Researcher: The target is a bacterial glyoxalase/bleomycin resistance protein/dioxygenase, with this sequence: MTVSEQPVVWFSIPVLDLGRAMDFYAAMLDITLKPMGMDGQNMAFFPAAKGQPSGALVADPGNHPSVAGTRVYLNGGEDLQACLDRATKAGGKVVIPKTEIGEGMGHFAHVLDSEGNVVGLYSPK

The starting nanobody, numbered sequentially, is: QVQLVESGGGLVQAGGSLRLSCVVSGSYDLIALAGWYRQAPGKQRELVAAITHLDRTTYVDSVKGRFTISKDNAKKTVYLQMNSLKPEDTADYFCNLQVIGPEPRSVWGQGTQVTVSS

Backbone model:
């Protein structure tokens, strides 16, 4: 039962340079990421509310950024356009502009990050 | 369709240099990321070097200071300059492009063999 109600418990975004990626995502989402690392593992955790799924930026030689494949949609706040504007200033690029999903389901966009990934954003407005 | 052709591999003595080229054909809006990967017999494919759409570069530690990735947008070519080659650099070298335009795509070349003899 709980699986069908909460299918995502973690996500990873592969990155080439953890510091550069942290700067980009912190700027785009207006958040602070928490670095966690050991030799051979470099990660930075996204913030999450209690009981909510979270994820990490991961700098691992076996992972590499991609514009294709599985796509995470990150929380764009109330209106994701603010995230797109900040992403552009931080060196990202809008791939799909803010787009209405329809039927009152909110909006999405696709953005190229600093590392070569295309990630989604979602907002209700 | 986007296609990649690698060239520039071959046999070279240790301490020598080679320049790999990855020529891109077809239509696209943007190279989001270009990378060189290598695979030695019995080993997993590994990233060697990458360059982002803002010309930021990343290298695996074993090649830092010896290898340089670059691109020439006018010639639609991605390069890997390999200096001070060592026998452990022997591998098949593959170019990968993450392209946008109109749709996002990951594209691989066929590879070019580099053999470094002592």
């Amino acid at each position: 039962m709980t699986v069908s109600e909460q299918p995502v418990v973690w996500f990873s975004i592969p990155v080439l340079d953890l510091g550069r990626a942290m700067d980009f995502y912190a700027a785009m989402l207006d958040i602070t990421l928490k670095p966690m690392g050991m030799d051979g593992q470099n990660m930075a955790f996204f913030p999450a509310a209690k009981g909510q799924p979270s994820g990490a930026l991961v700098a691992d030689p076996g992972n590499h950024p991609s514009v294709a494949g599985t796509r995470v949609y990150l929380n764009g706040g109330e209106d994701l356009q603010a995230c797109l504007d900040r992403a552009t200033k931080a060196g990202g690029k809008v791939v799909i502009p803010k787009t209405e999903i329809g039927e009152g389901m909110g909006h999405f966009a696709h953005v190229l990050d600093s590392e070569g990934n295309v990630v989604g954003l979602y907002s209700p407005k | 369709q986007v296609q990649l052709v690698e060239s520039g591999g071959g046999l070279v003595q240790a301490g020598g240099s080679l320049r790999l080229s990855c020529v891109v054909s077809g239509s696209y809006d943007l190279i989001a990321l270009a990378g060189w990967y290598r695979q030695a017999p019995g080993k997993q494919r590994e990233l060697v070097a990458a360059i982002t759409h803002l010309d930021r570069t990343t290298y695996v530690d074993s090649v830092k200071g010896r290898f340089t990735i670059s691109k020439d947008n006018a010639k639609k070519t991605v390069y890997l300059q390999m200096n001070s080659l060592k026998p452990e650099d022997t591998a098949d070298y593959f170019c990968n492009l993450q392209v946008i335009g109109p749709e996002p795509r990951s594209v691989w070349g066929q590879g070019t063999q580099v053999t470094v003899s002592s």

Modeller: All the structures and binding outcomes here are computed predictions, and none comes from an assay.

Researcher: What does T58->S do in the nanobody's CDR2?

Modeller: Computed binding stays about the same. T58 rests against the target's L16, and serine keeps that contact, so the threonine methyl group seems dispensable. The starting design remains the template.

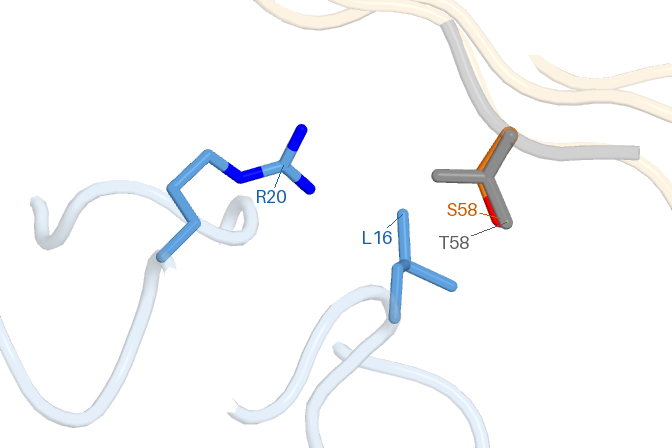
T58->S near the target's L16 and R20, with the old side chain gray, the new one orange and target residues blue. The close-ups each come from a single predicted structure, whose polar contacts are dashed; the text goes by what most predictions agree on, which may be fewer bonds.

Researcher: And L54->N, in the same loop?

Modeller: That is predicted to strengthen binding. Leucine lies against the target's G91, whereas asparagine hydrogen-bonds to its backbone. Glycine leaves its backbone accessible, which may suit a small polar partner. The nanobody's I100 also gains contact with the target's V67, so the benefit may not be purely local. This mutant becomes the template.

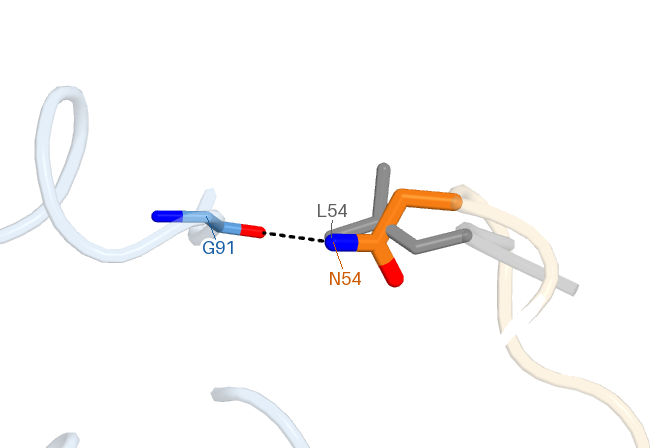
L54->N beside the target's G91.

Researcher: What happens with A32->L in CDR1?

Modeller: Computed binding goes down sharply, and the mutant has no reliable placement on the target. In the template, A32 sits against the target's L112. I infer that there is room for a methyl group there, but not for leucine's bulk.

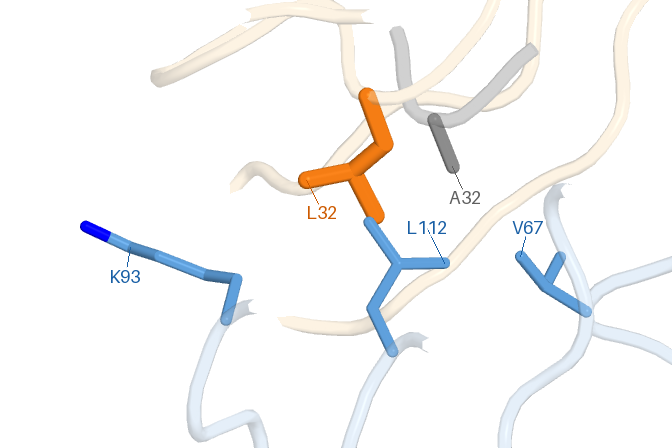
A32->L with the target's V67, K93 and L112.

Researcher: How does I100->V in CDR3 fare?

Modeller: It makes little difference to computed binding. Isoleucine touches the target's V67 and V95, while the shorter valine keeps only V67. The nanobody's N54 also loses its hydrogen bond to G91, so neither lost contact looks essential. The template keeps I100.

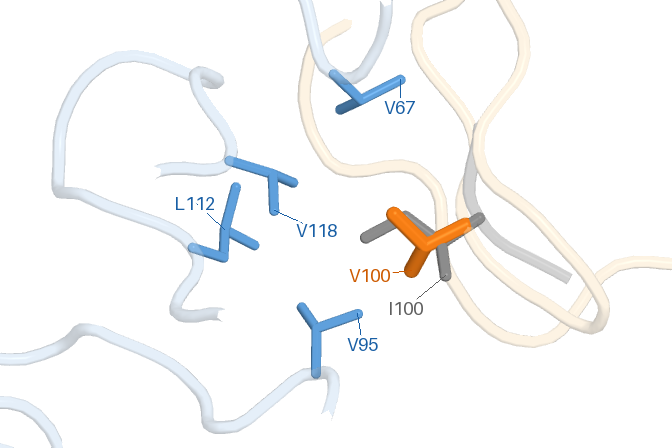
I100->V among the target's V67, V95, L112 and V118.

Researcher: What about Q98->V, also in CDR3?

Modeller: This mutation is predicted to weaken binding greatly, leaving the complex too uncertain to read new contacts from. Q98 lies along the target's S66 and V67, hydrogen-bonding to S66 and to the V67 backbone. Valine has neither the reach nor the amide group to do that, which probably accounts for the loss.

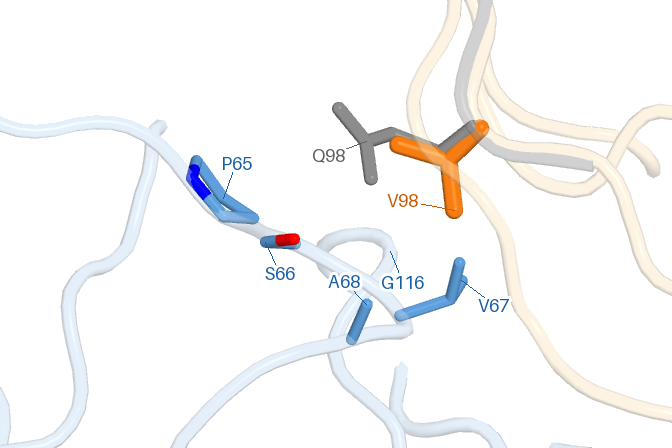
Q98->V laid onto the template's pose, with the target's P65, S66, V67, A68 and G116.

Researcher: Does L30->T in CDR1 change anything?

Modeller: Computed binding holds roughly level. Leucine leans on the target's K93, and threonine only grazes it. That packing apparently contributes little, and the template is unchanged.

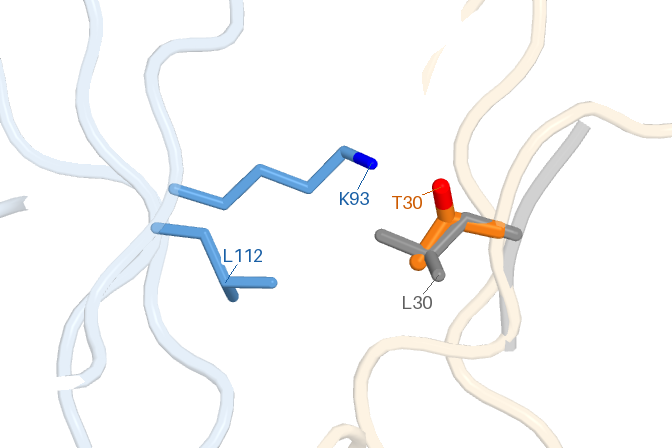
L30->T near the target's K93 and L112.

Researcher: What comes of L33->H, further along CDR1?

Modeller: Computed binding falls steeply. L33 nestles against the target's L16 and P65, both nonpolar. Histidine loses them and meets the target's G116 instead. Its flat, more polar ring seems a poor substitute for leucine on that patch.

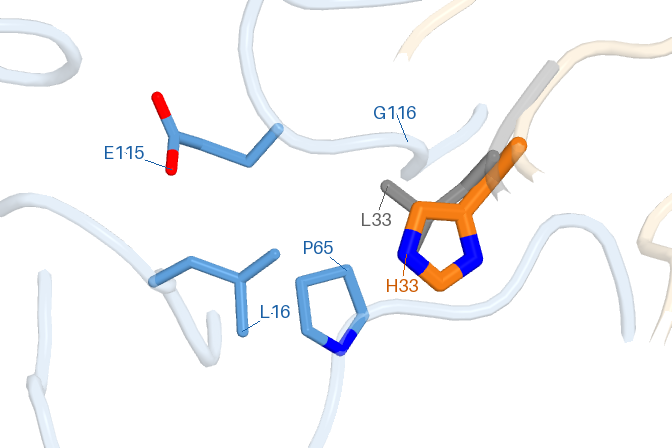
L33->H with the target's L16, P65, E115 and G116.

Researcher: And L30->W?

Modeller: There is no real shift in computed binding. Tryptophan keeps the target's K93 and extends to V95 and L112. Elsewhere, the nanobody's L33 gains contact with G116, and N54 loses its bond to G91. With both threonine and tryptophan neutral, position 30 looks tolerant, and covering more surface brings no net gain. L30 stays.

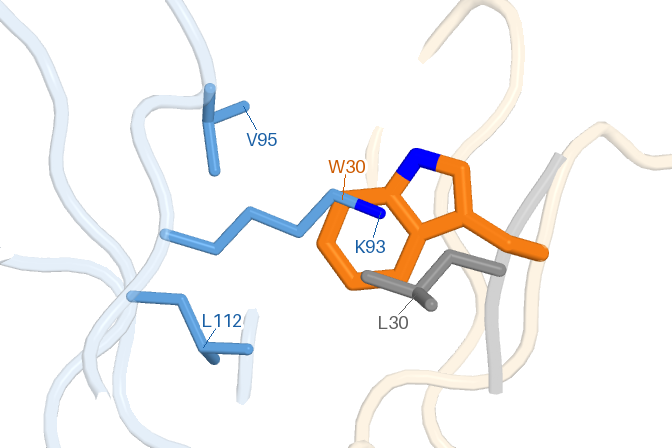
L30->W alongside the target's K93, V95 and L112.

Researcher: What is the prediction for V99->F in CDR3?

Modeller: Computed binding is essentially unchanged. Valine and phenylalanine each only brush the target's V67, so the added ring seems to find nothing useful to engage. The template retains V99.

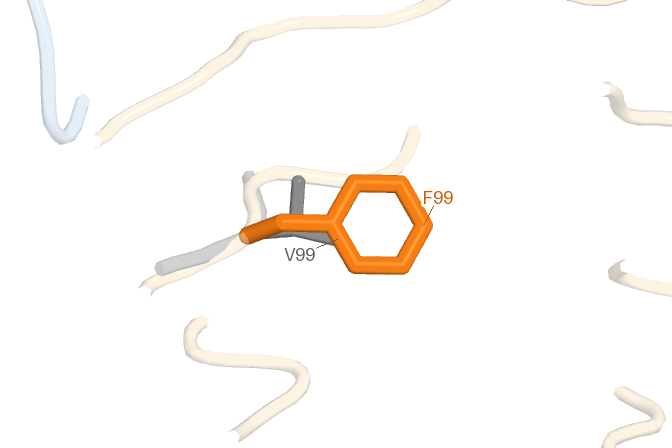
V99->F, with no target residue close enough to be drawn.

Researcher: How does L33->S compare with the template?

Modeller: It is predicted to weaken binding by a wide margin. Serine gives up leucine's contacts with the target's L16 and P65 and scarcely reaches G116. It is probably too short and too polar to cover that patch.

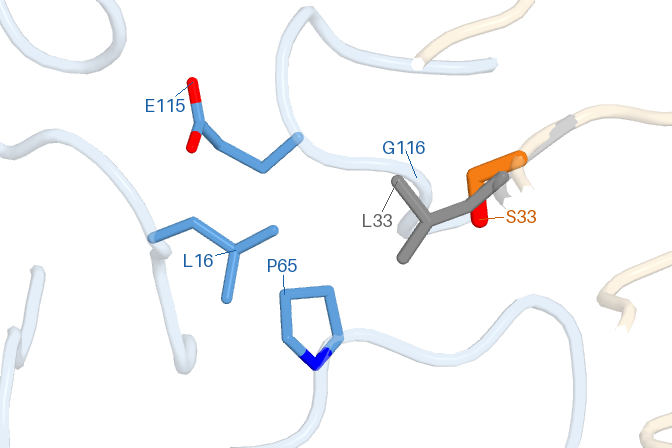
L33->S with the target's L16, P65, E115 and G116.

Researcher: And L33->I?

Modeller: Computed binding goes down heavily. Isoleucine matches leucine in size and is similarly hydrophobic, yet it loses the target's L16 and P65 and settles against G116. It branches one carbon nearer the backbone, which suggests that this site depends on shape as well as hydrophobicity.

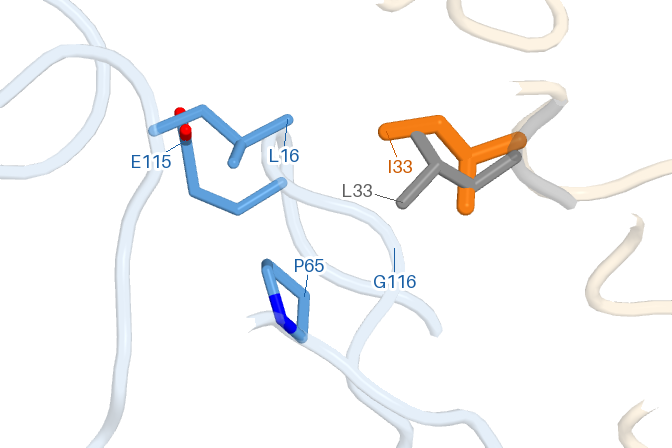
L33->I with the target's L16, P65, E115 and G116.

Researcher: What does L33->R do?

Modeller: It brings a large drop in computed binding. Arginine hydrogen-bonds to the backbone of the target's P65 and touches G116, while the nanobody's framework residue Y37 gains a hydrogen bond to H64. But leucine's packing against L16 and P65 is gone, as is the contact between the nanobody's I100 and V67. The new bonds apparently cannot make up for that, and bringing a charge onto a nonpolar patch may add a cost.

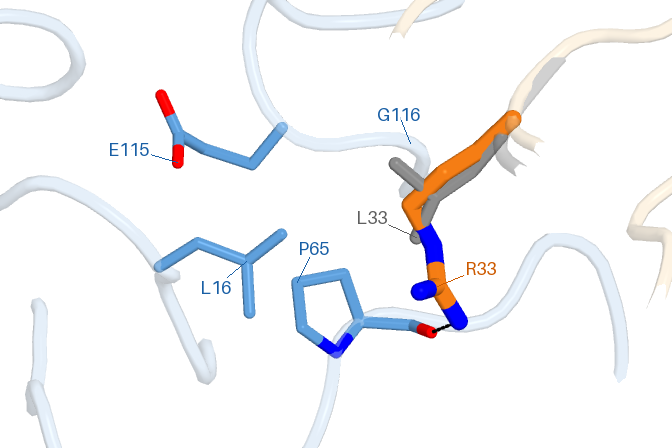
L33->R with the target's L16, P65, E115 and G116.

Researcher: Where does L33->W land?

Modeller: Computed binding goes down plainly, though less than with the earlier substitutions here. Tryptophan keeps the target's L16 and P65, adds H64 and G116, and hydrogen-bonds to the P65 backbone. The target's H64 also gains a hydrogen bond from the nanobody's Y37 and a contact with its L47. Keeping L16 and P65 may soften the loss, but the contacts do not explain why there is a loss at all. The bulky ring may fit with some strain.

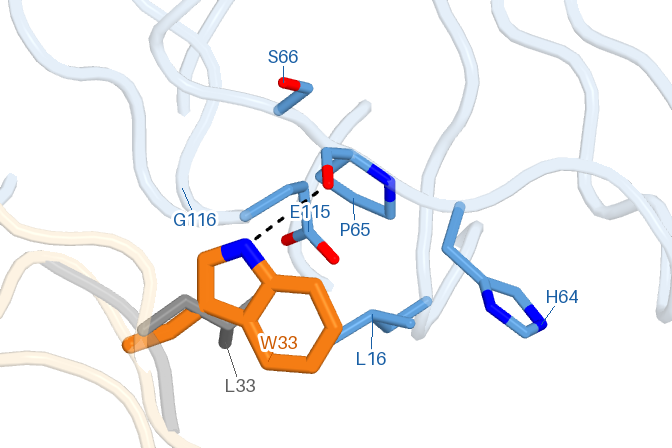
L33->W with the target's L16, H64, P65, S66, E115 and G116.

Researcher: And L33->P?

Modeller: Proline is predicted to weaken binding severely, and no dependable bound arrangement emerges. It probably cannot reproduce leucine's reach to the target's L16 and P65, and it may distort the nanobody's backbone, since it restricts rotation and lacks an amide hydrogen. The template keeps L33.

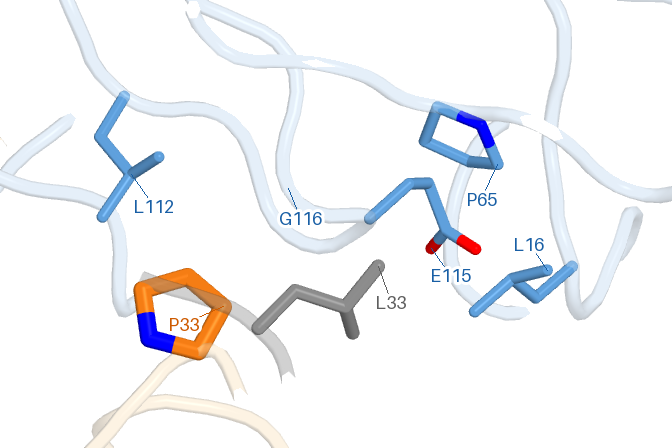
L33->P with the target's L16, P65, L112, E115 and G116.

Researcher: What about P104->L in CDR3?

Modeller: Computed binding goes up. Proline touches the target's V67, and leucine holds that contact while reaching V118 on a strand. Fuller cover of these nonpolar residues is a plausible cause, although removing proline could also let the loop adjust. The gain comes even though the nanobody's N54 loses its bond to G91 and I100 loses contact with V67. This mutant becomes the template.

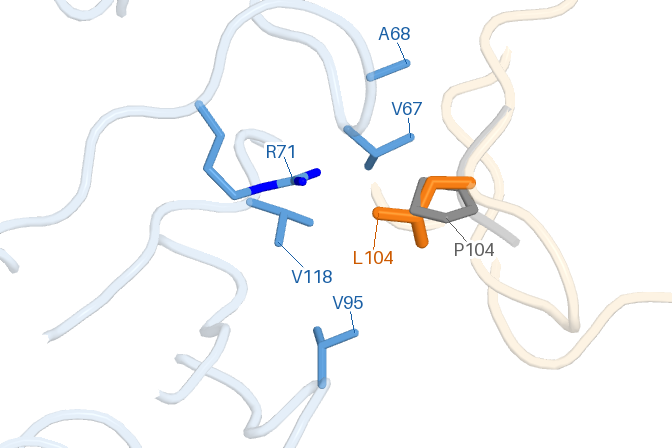
P104->L with the target's V67, A68, R71, V95 and V118.

Researcher: Which design comes out best overall?

Modeller: The one carrying L54->N and P104->L. It is predicted to bind more strongly than the starting nanobody, and its interface is modelled with confidence. Its sequence is: QVQLVESGGGLVQAGGSLRLSCVVSGSYDLIALAGWYRQAPGKQRELVAAITHNDRTTYVDSVKGRFTISKDNAKKTVYLQMNSLKPEDTADYFCNLQVIGPELRSVWGQGTQVTVSS

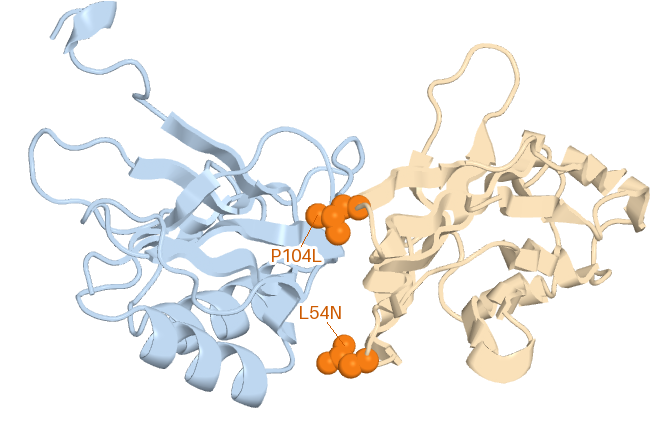
The whole final complex, with the target pale blue, the nanobody pale orange and the side chains that differ from the start as orange spheres.

Researcher: So what does this target want from a binder?

Modeller: The predictions favor keeping the nanobody's A32, L33 and Q98. Position 32 appears to need a small side chain against the target's L112. Position 33 favors leucine on L16 and P65 over every alternative tried, even isoleucine. Position 98 seems to need a long polar side chain that can bond to S66 and the V67 backbone.

They also favor leucine at 104, spanning the target's V67 and V118, and asparagine at 54, although its hydrogen bond to G91 comes and goes and is absent from the final model. The nanobody's Y37 meets H64 and its H53 bonds to the G91 backbone, but neither is mutated, so their importance is unknown. Positions 30, 58, 99 and 100 tolerate the changes tried without benefiting.

The predictions argue against bulk at 32, replacing leucine at 33 and losing the polar reach at 98. Extra contacts alone are no guide, since tryptophan adds them at both 30 and 33 without raising computed binding.